Mutating an antibody against the carrier domain of tyrocidine synthase 2

An arginine, with a lysine about one helical turn away, marks a positively charged patch on the target, the carrier domain of tyrocidine synthase 2 from Brevibacillus parabrevis. The binder is an antibody Fv. All structures and outcomes here are computed predictions, unconfirmed by experiment.

Target sequence: APTTELEQKLVAIWEQILGVSPIGIQDHFFTLGGHSLKAIQLISRIQKECQADVPLRVLFEQPTIQALAAYVEGGE

Starting design: VH: EVQLVQSGAEVKKPGESLKISCKGSGYTFTDHSIGWVRQMPGKGLEWMGIIFIRRSYTRYSPSFQGQVTISADKSITTAYLQWSSLKASDTAMYYCAREELTENGAVLDLWGQGTLVTVSS VL: DIVMTQTPLSSPVTLGQPASISCRSSQSLLNVNGVNQLSWLQQRPGQPPRLLIYEASIRFSGVPDRFSGSGAGTDFTLKISRVEAEDVGVYYCMQLLRIPETFGGGTKVEIK

Predicted structure:
Amino acid sequence: APTTELEQKLVAIWEQILGVSPIGIQDHFFTLGGHSLKAIQLISRIQKECQADVPLRVLFEQPTIQALAAYVEGGE
Amino acid sequence: EVQLVQSGAEVKKPGESLKISCKGSGYTFTDHSIGWVRQMPGKGLEWMGIIFIRRSYTRYSPSFQGQVTISADKSITTAYLQWSSLKASDTAMYYCAREELTENGAVLDLWGQGTLVTVSS
Amino acid sequence: DIVMTQTPLSSPVTLGQPASISCRSSQSLLNVNGVNQLSWLQQRPGQPPRLLIYEASIRFSGVPDRFSGSGAGTDFTLKISRVEAEDVGVYYCMQLLRIPETFGGGTKVEIK
């Protein structure tokens, strides 16, 4: 379950992009039906909504909400 | 066929409440977002806020935060803009617009016809 | 907030002649995918806005090819190659990079 404001925002963005709900913070983007086009849309939306620049490579390497939230918050 | 239809013009007095509607048809309402835009008489466009329909998540422009409420009813594919206490300065045309995802971003590709709200003593 | 500045405020043109509208943003509109998040809208008298151009240069479906968009980063241009009577109205640029989304002040195109 999402435990931070950032995780809650990311759940909302992922659900909109993927058209699937509910989504858990340890669910894998590509297992849920994500692919490269949706990944491009996702990082653009994160930039718009969370004011965070997430490289596409980070999503492929760490494809969960929990990992992305840690990246955004930690500057990693 | 794909359209946003807004509720009719309103004439109100200061202090009254108001809720105007924007009904989407011809597309999957929950897959999109609905934004609201104000146009004061003779002026340009101002973005008020947006609702991401699926989770009912809202974001507001700082200028409108606390001034209006944006909401939606998924069962009747309708978004709303609501004032608890109208002011004369709320007199304007109000548009709803659908936000569509593109390959690399987003656009406001579909617009409602507008709802004229007149607030006067 | 990203400030959008349009020039000119009014553009009277002779029928059949070109028109050019400038839009400048206070910040780059390139998103993380390298695509400019700028749209151009047309509002004919008494009508709602409609989308003309998105991502700086892509014409929306049904928009005549006399409309073209160019530019990148902070400087953008909308051109109408041969103005027709139906092109009278107010044109707005709009950034969709960051919330709150913001509009330029508008440019009125009219036939002289």
């Amino acid at each position: 379950a999402p435990t931070t404001e950032l995780e809650q925002k990311l759940v909302a963005i992922w659900e909109q992009i993927l058209g699937v709900s509910p989504i858990g913070i340890q669910d894998h983007f590509f297992t849920l039906g994500g692919h490269s086009l949706k990944a491009i849309q996702l990082i653009s939306r994160i930039q718009k909504e969370c004011q965070a620049d997430v490289p596409l490579r980070v999503l492929f390497e760490q494809p969960t909400i929990q990992a992305l939230a840690a990246y955004v918050e930690g500057g990693e | 066929e794909v359209q946003l239809v807004q509720s009719g013009a309103e004439v109100k007095k200061p202090g009254e409440s108001l809720k105007i509607s924007c009904k989407g048809s011809g597309y999957t309402f929950t897959d999109h977002s609905i934004g609201w835009v104000r146009q004061m008489p003779g002026k340009g466009l101002e973005w008020m806020g947006i609702i991401f329909i699926r989770r009912s998540y809202t974001r507001y422009s700082p200028s409108f935060q606390g001034q209006v409420t944006i909401s939606a009813d998924k069962s009747i594919t309708t978004a709303y803009l609501q004032w608890s206490s109208l002011k004369a300065s709320d007199t304007a045309m109000y548009y709803c617009a659908r936000e569509e995802l593109t390959e690399n971003g987003a656009v406001l590709d579909l617009w409602g016809q507008g709802t004229l709200v007149t607030v006067s003593s | 907030d990203i400030v959008m500045t349009q020039t000119p405020l009014s553009s009277p043109v002779t029928l059949g002649q070109p028109a050019s509208i400038s839009c400048r943003s206070s910040q780059s509109l390139l998103n993380v995918n390298g695509v400019n998040q700028l749209s151009w809208l047309q509002q004919r008298p008494g009508q709602p806005p409609r989308l003309l151009i998105y991502e700086a240069s892509i014409r929306f479906s049904g928009v005549p090819d006399r409309f073209s968009g160019s530019g990148a980063g902070t400087d953008f241009t909308l051109k109408i190659s041969r103005v027709e009577a139906e092109d009278v109205g107010v044109y707005y640029c709009m950034q969709l990079l960051r919330i709150p989304e913001t509009f330029g002040g508008g440019t009125k195109v009219e036939i002289k």

Binder residues are labelled VH or VL, and unlabelled residues belong to the target. Numbering is sequential along each chain and follows no antibody convention. The starting design, which the model cannot place confidently on the target, is the first running best.

1. What follows from methionine in place of VH Thr102 and threonine in place of VH Glu103, both in CDR-H3? Result: By the model, this candidate is about as likely to bind as the start, which remains the running best. Neither has a dependable position on the target, so contacts offer no explanation.

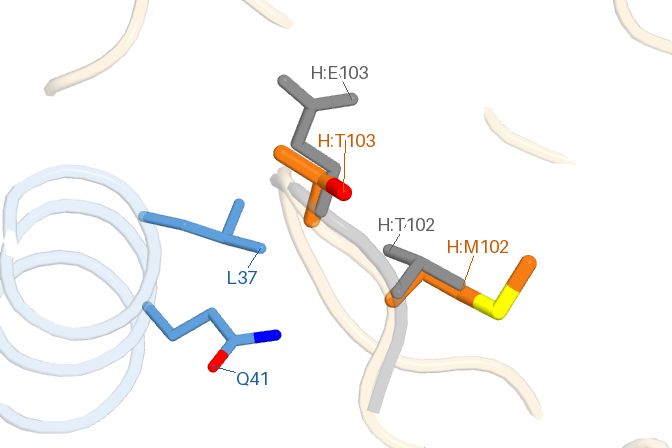
Methionine at VH 102 and threonine at VH 103 are shown with Leu37 and Gln41, with old side chains gray, new ones orange and target residues blue. Dashes in these pictures mark polar contacts in a single prediction; only those that persist from model to model count as bonds in the text.

2. How does the design fare with asparagine in place of VH Arg59 (CDR-H2) and histidine in place of VL Asn31 (CDR-L1)? Result: The model finds it less likely to bind, and both mutations are dropped. Its placement is still uncertain, leaving the cause unknown.

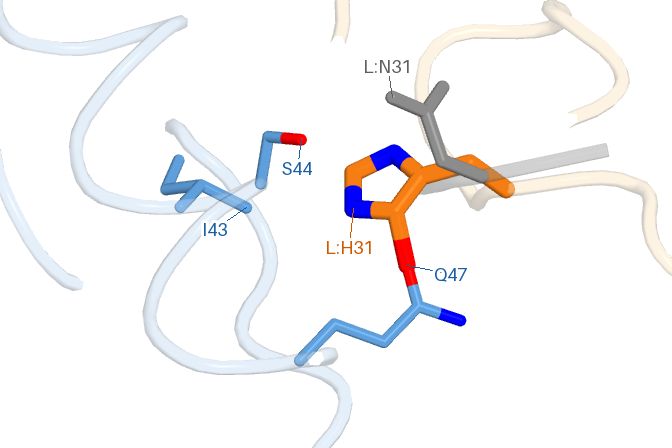
Histidine at VL 31 appears with target Ile43, Ser44 and Gln47.

3. What about aspartate in place of both VH Phe52 (CDR-H2) and VH Ala106 (CDR-H3)? Result: This candidate is far more likely to bind, by the model, and becomes the running best. A defined interface emerges, with VH Asp52 resting against Gln16 and VH Asp106 forming salt bridges to Arg45 and Lys48. A carboxylate plausibly suits this positive pair better than alanine's methyl group, though the two mutations share the credit.

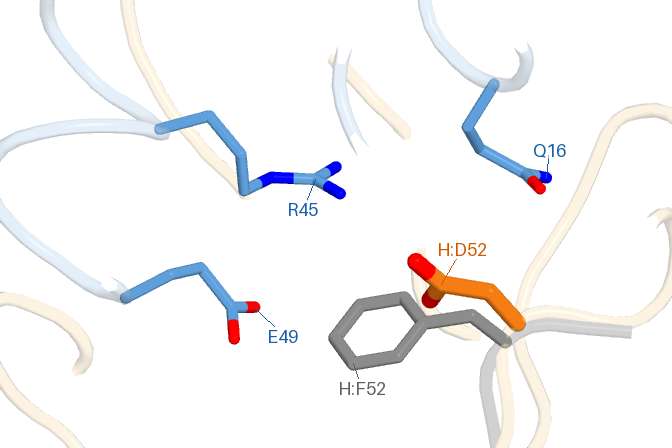
Aspartate at VH 52 is drawn with target Gln16, Arg45 and Glu49.

4. What happens with serine in place of VH Asn104 and glutamine in place of VH Asp106 (CDR-H3), plus isoleucine in place of VL Asn33 (CDR-L1)? Result: Predicted binding is about as likely as before, so the running best stands. VH 104 still only grazes Ile40 and Ser44, and VL 33 loses its hydrogen bond to the Ile40 backbone. VH Gln106 gives up the salt bridges but lies against Arg45 and hydrogen-bonds to Lys48. VH Asp52 now pairs with Arg45, which may compensate.

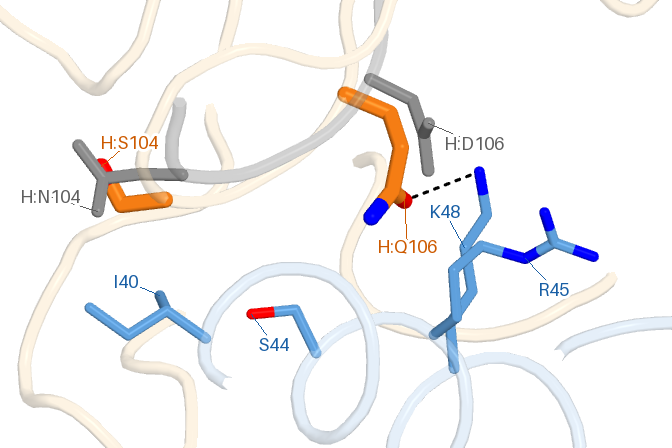
Glutamine at VH 106 and serine at VH 104 appear with target Ile40, Ser44, Arg45 and Lys48.

5. What is the effect of methionine in place of VH Arg55 (CDR-H2) and aspartate in place of VL Ile99 (CDR-L3)? Result: Binding becomes less likely in the model, and neither is kept. Methionine preserves the packing against Val11, Ala12 and Glu15 but loses the Glu15 salt bridge. VL Asp99 trades packing against Lys48 for backbone hydrogen bonds to Lys48 and Gln51. Either loss could matter, as could a negative charge near Glu49.

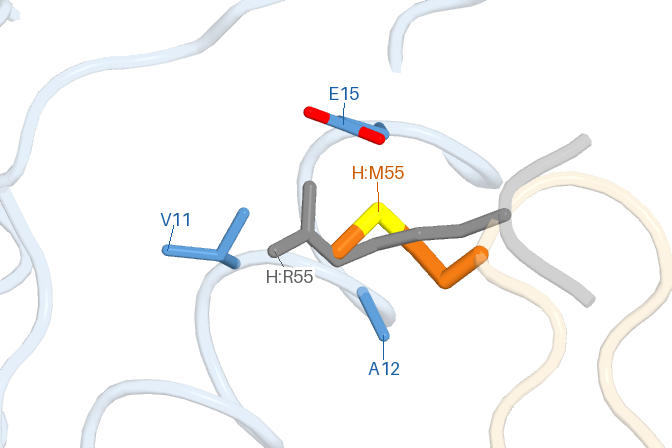
Methionine at VH 55 is shown with target Val11, Ala12 and Glu15.

6. How does isoleucine in place of VH Arg55, with tryptophan in place of VH Asp106, compare? Result: The model rates this candidate far less likely to bind, and it is discarded. The side chains that paired with Glu15, Arg45 and Lys48 are gone, and no reliable placement remains. Since glutamine was tolerated at VH 106, tryptophan's bulk may matter more than the missing charge, though isoleucine could contribute.

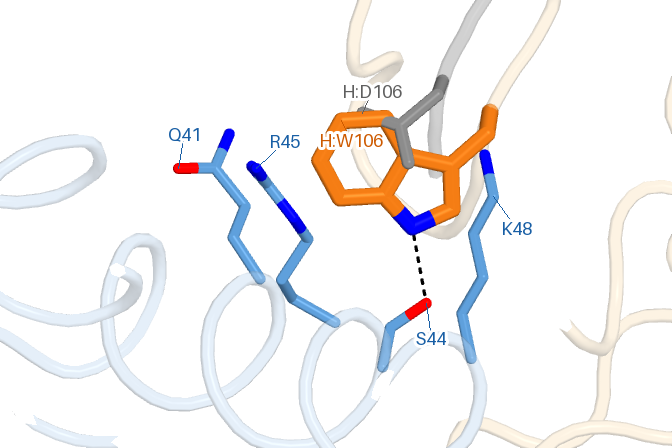
Tryptophan at VH 106 is drawn with target Gln41, Ser44, Arg45 and Lys48.

7. What comes of leucine in place of VH Arg55 and serine in place of VL Asn31? Result: The modelled likelihood of binding hardly moves, and the running best stays. Leucine touches Ala12 and Glu15 without a salt bridge. VL 31 loses its hydrogen bond to Ser44, while the VH Asn104 backbone gains one. The Glu15 salt bridge thus seems dispensable.

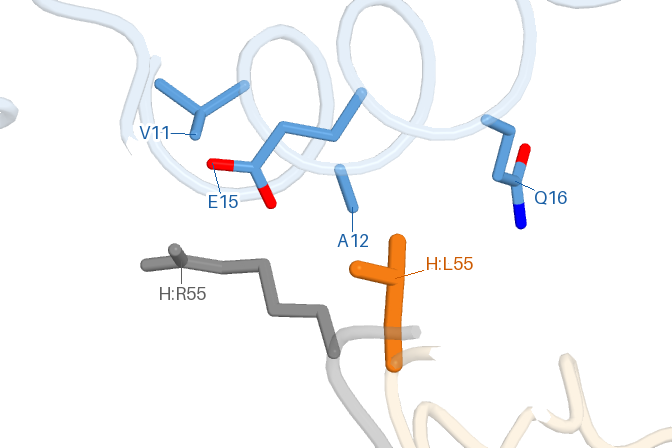
Leucine at VH 55 appears with target Val11, Ala12, Glu15 and Gln16.

8. What if CDR-H2 carries threonine in place of VH Arg55 and phenylalanine in place of VH Tyr57? Result: The candidate is more likely to bind, by the model, and takes over as running best. Threonine touches only Glu15, phenylalanine keeps Ala12 but leaves Lys9, and VL Arg98 loses a hydrogen bond to the Gln47 backbone. These thinner contacts do not explain the gain.

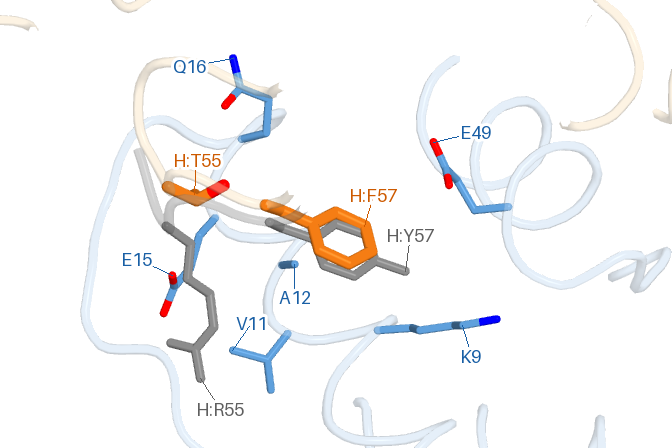
Threonine at VH 55 and phenylalanine at VH 57 appear with target residues including Lys9, Ala12 and Glu15.

9. What follows from leucine in place of both VH Thr55 and VL Val32 (CDR-L1), with glycine in place of VL Ile99? Result: Predicted binding is far less likely, and all three are dropped. The model loses any clear placement. VL Val32 had nestled against Ile43, Gln47 and Asp53, where leucine may fit poorly, and glycine removes the side chain that met Lys48. Leucine at VH 55 was tolerated earlier, so suspicion falls on the VL mutations.

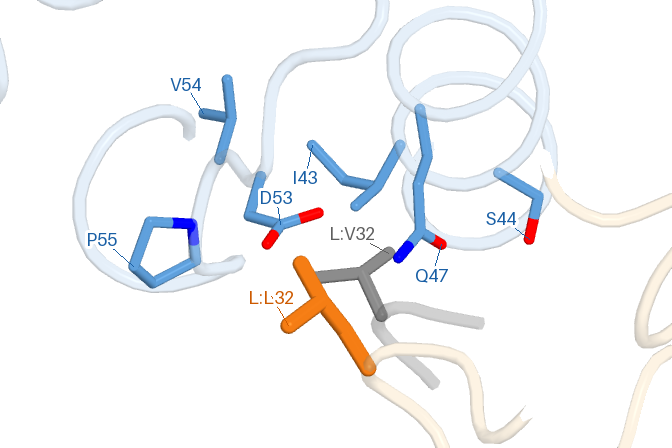
Leucine at VL 32 is shown with target residues including Ile43, Gln47 and Asp53.

10. What about asparagine in place of both VL Ile58 (CDR-L2) and VL Leu96 (CDR-L3)? Result: The model judges this candidate more likely to bind, making it the running best. Before and after, VL 58 has no lasting target contact and VL 96 merely brushes Lys48. The VH Asn104 backbone gains a hydrogen bond to Ser44, so the benefit may be indirect.

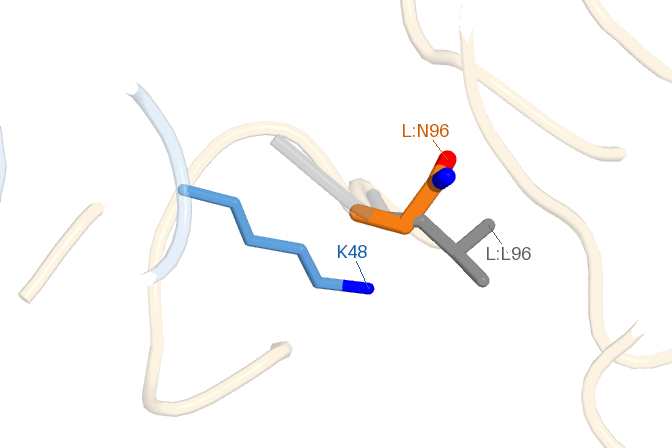
Asparagine at VL 96 is drawn with target Lys48.

11. How does the design respond to histidine in place of VH Arg59 and tyrosine in place of VH Leu101 (CDR-H3)? Result: It is far less likely to bind, by the model, and neither mutation is retained. Histidine reduces a salt bridge with Glu49 to a hydrogen bond. Tyrosine keeps leucine's contacts with Ile17 and Gln41 and also hydrogen-bonds to Arg45, which switches its salt bridge from VH Asp106 to VH Asp52. The ring may disturb the charge network even while adding contacts.

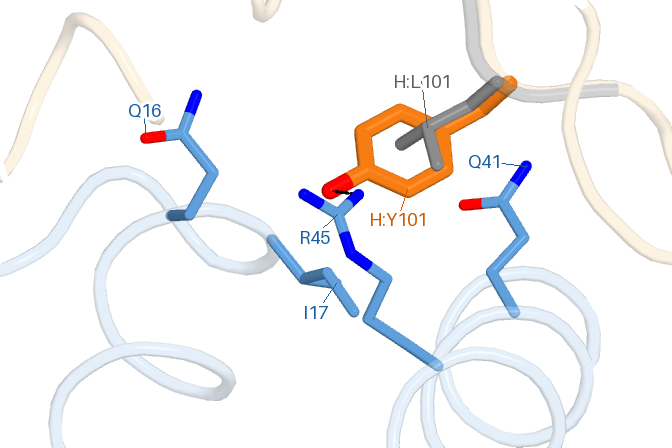
Tyrosine at VH 101 appears with target Gln16, Ile17, Gln41 and Arg45.

12. What happens with phenylalanine in place of VH Leu101, isoleucine in place of VH Glu103 and tyrosine in place of VL Asn96? Result: Modelled binding is far less likely, leaving the running best unchanged. VH Leu101 had met Ile17 and Gln41, VH Glu103 had met Leu37, and VL Asn96 had skimmed Lys48, but now no trustworthy complex emerges. A second setback with a ring at VH 101 suggests limited room, although neither candidate isolates that mutation.

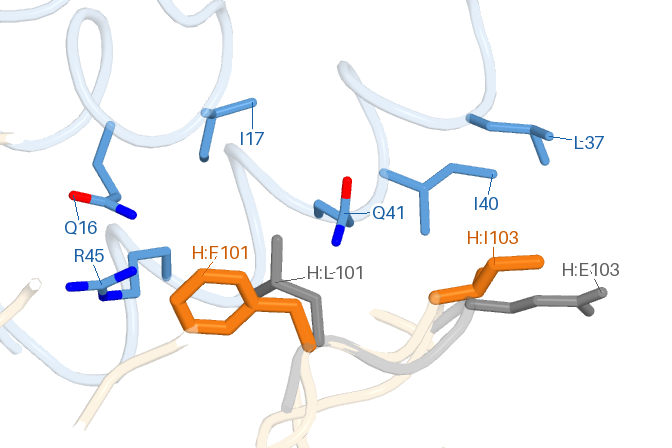
Phenylalanine at VH 101 and isoleucine at VH 103 appear with target residues including Ile17, Leu37 and Gln41.

13. What comes of tyrosine in place of VH Asp52, with arginine in place of both VH Thr55 and VL Ile99? Result: By the model, binding is more likely, and all three enter the running best. VH Tyr52 keeps Gln16 and reaches Arg45 and Glu49, hydrogen-bonding to both. VH Arg55 regains Val11, Ala12 and the Glu15 salt bridge. VL Arg99 still lies against Lys48 and pairs with Glu49, perhaps offsetting repulsion from Arg45 and Lys48. The CDR-H1 backbone also gains hydrogen bonds to Gln16.

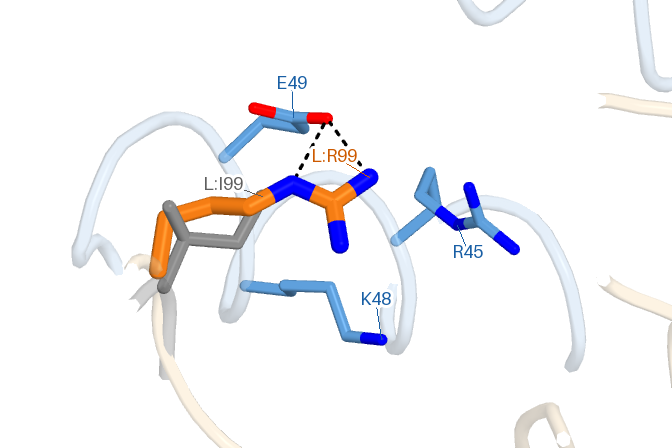
Arginine at VL 99 is shown with target Arg45, Lys48 and Glu49.

14. What is the effect of phenylalanine in place of VH Tyr52 and aspartate in place of VL Asn96? Result: The candidate is less likely to bind in the model and is set aside. Lacking the hydroxyl, the ring loses its hydrogen bonds to Arg45 and Glu49 and settles against Ala12, Ile13, Gln16 and Glu49. VL 96 keeps the backbone hydrogen bond to Lys48 that it makes in the running best. The hydroxyl is therefore the likelier explanation, though the added charge may matter.

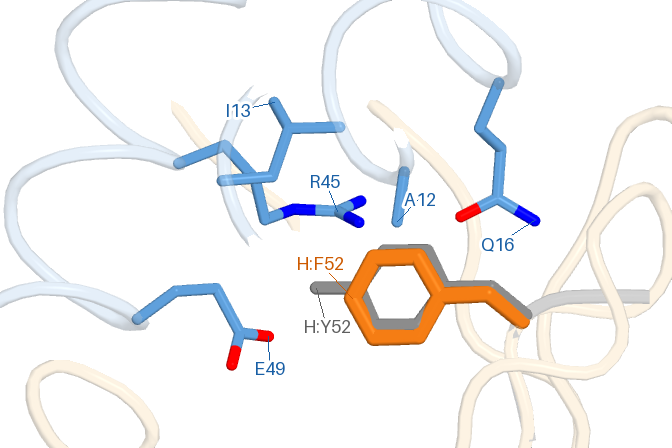
Phenylalanine at VH 52 appears with target Ala12, Ile13, Gln16, Arg45 and Glu49.

15. What if CDR-L3 carries tryptophan in place of both VL Leu97 and VL Glu101? Result: The model finds binding far less likely, so the running best holds. VL Trp97 leans on Gln47, which leucine only grazed, but VL Trp101 loses the Lys48 salt bridge and finds no steady partner. Contacts from VH to Glu15, Ser44 and Glu49 also disappear, suggesting that the bulky rings shift the wider interface.

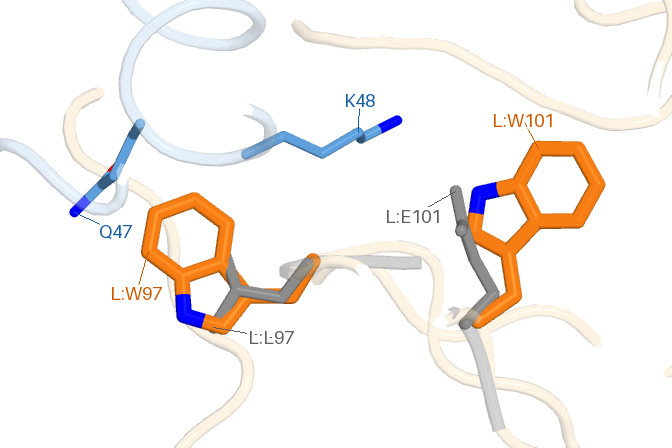
Tryptophans at VL 97 and VL 101 are drawn with target Gln47 and Lys48.

Candidate 13 is the overall best, with a confidently predicted interface, and by the model it is far more likely to bind than the start. It differs from the start by VH Tyr52, Phe57 and Asp106, and by VL Asn58, Asn96 and Arg99.

Final design: VH: EVQLVQSGAEVKKPGESLKISCKGSGYTFTDHSIGWVRQMPGKGLEWMGIIYIRRSFTRYSPSFQGQVTISADKSITTAYLQWSSLKASDTAMYYCAREELTENGDVLDLWGQGTLVTVSS VL: DIVMTQTPLSSPVTLGQPASISCRSSQSLLNVNGVNQLSWLQQRPGQPPRLLIYEASNRFSGVPDRFSGSGAGTDFTLKISRVEAEDVGVYYCMQNLRRPETFGGGTKVEIK

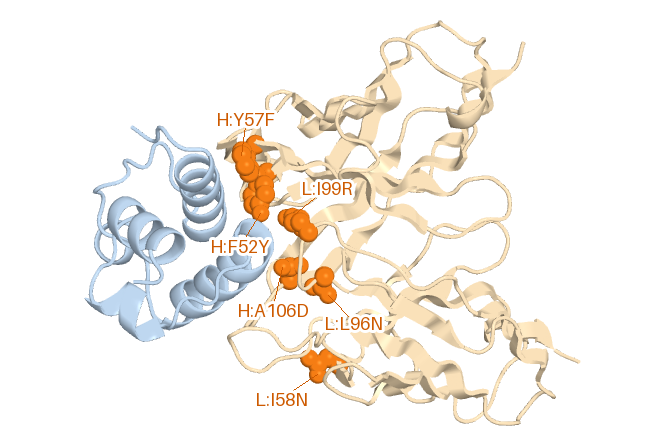
The final complex shows the target in pale blue and the binder in pale orange, with side chains that differ from the start as orange spheres.

What does this target want from a binder? Since mutations always came in groups, each preference is an inference. The predictions favor acidic side chains facing Arg45 and Lys48: VH Glu99 and VH Asp106 pair with both, and VL Glu101 with Lys48, although polar glutamine is tolerated at VH 106. For neighboring Glu49 they favor arginines at VH 59 and VL 99, along with a hydrogen-bonding tyrosine at VH 52.

Around this charged center, the CDR-H1 backbone holds Gln16, while modest aliphatic side chains appear to suit the hydrophobic spots, with VH Leu101 against Ile17 and VL Val32 against Ile43. VH Phe57 covers Lys9 and Ala12, and VH 55 can accommodate arginine or threonine beside Glu15. The predictions argue against aromatic rings at VH 101, tryptophan in place of the acids at VH 106 and VL 101, and glycine or aspartate at VL 99.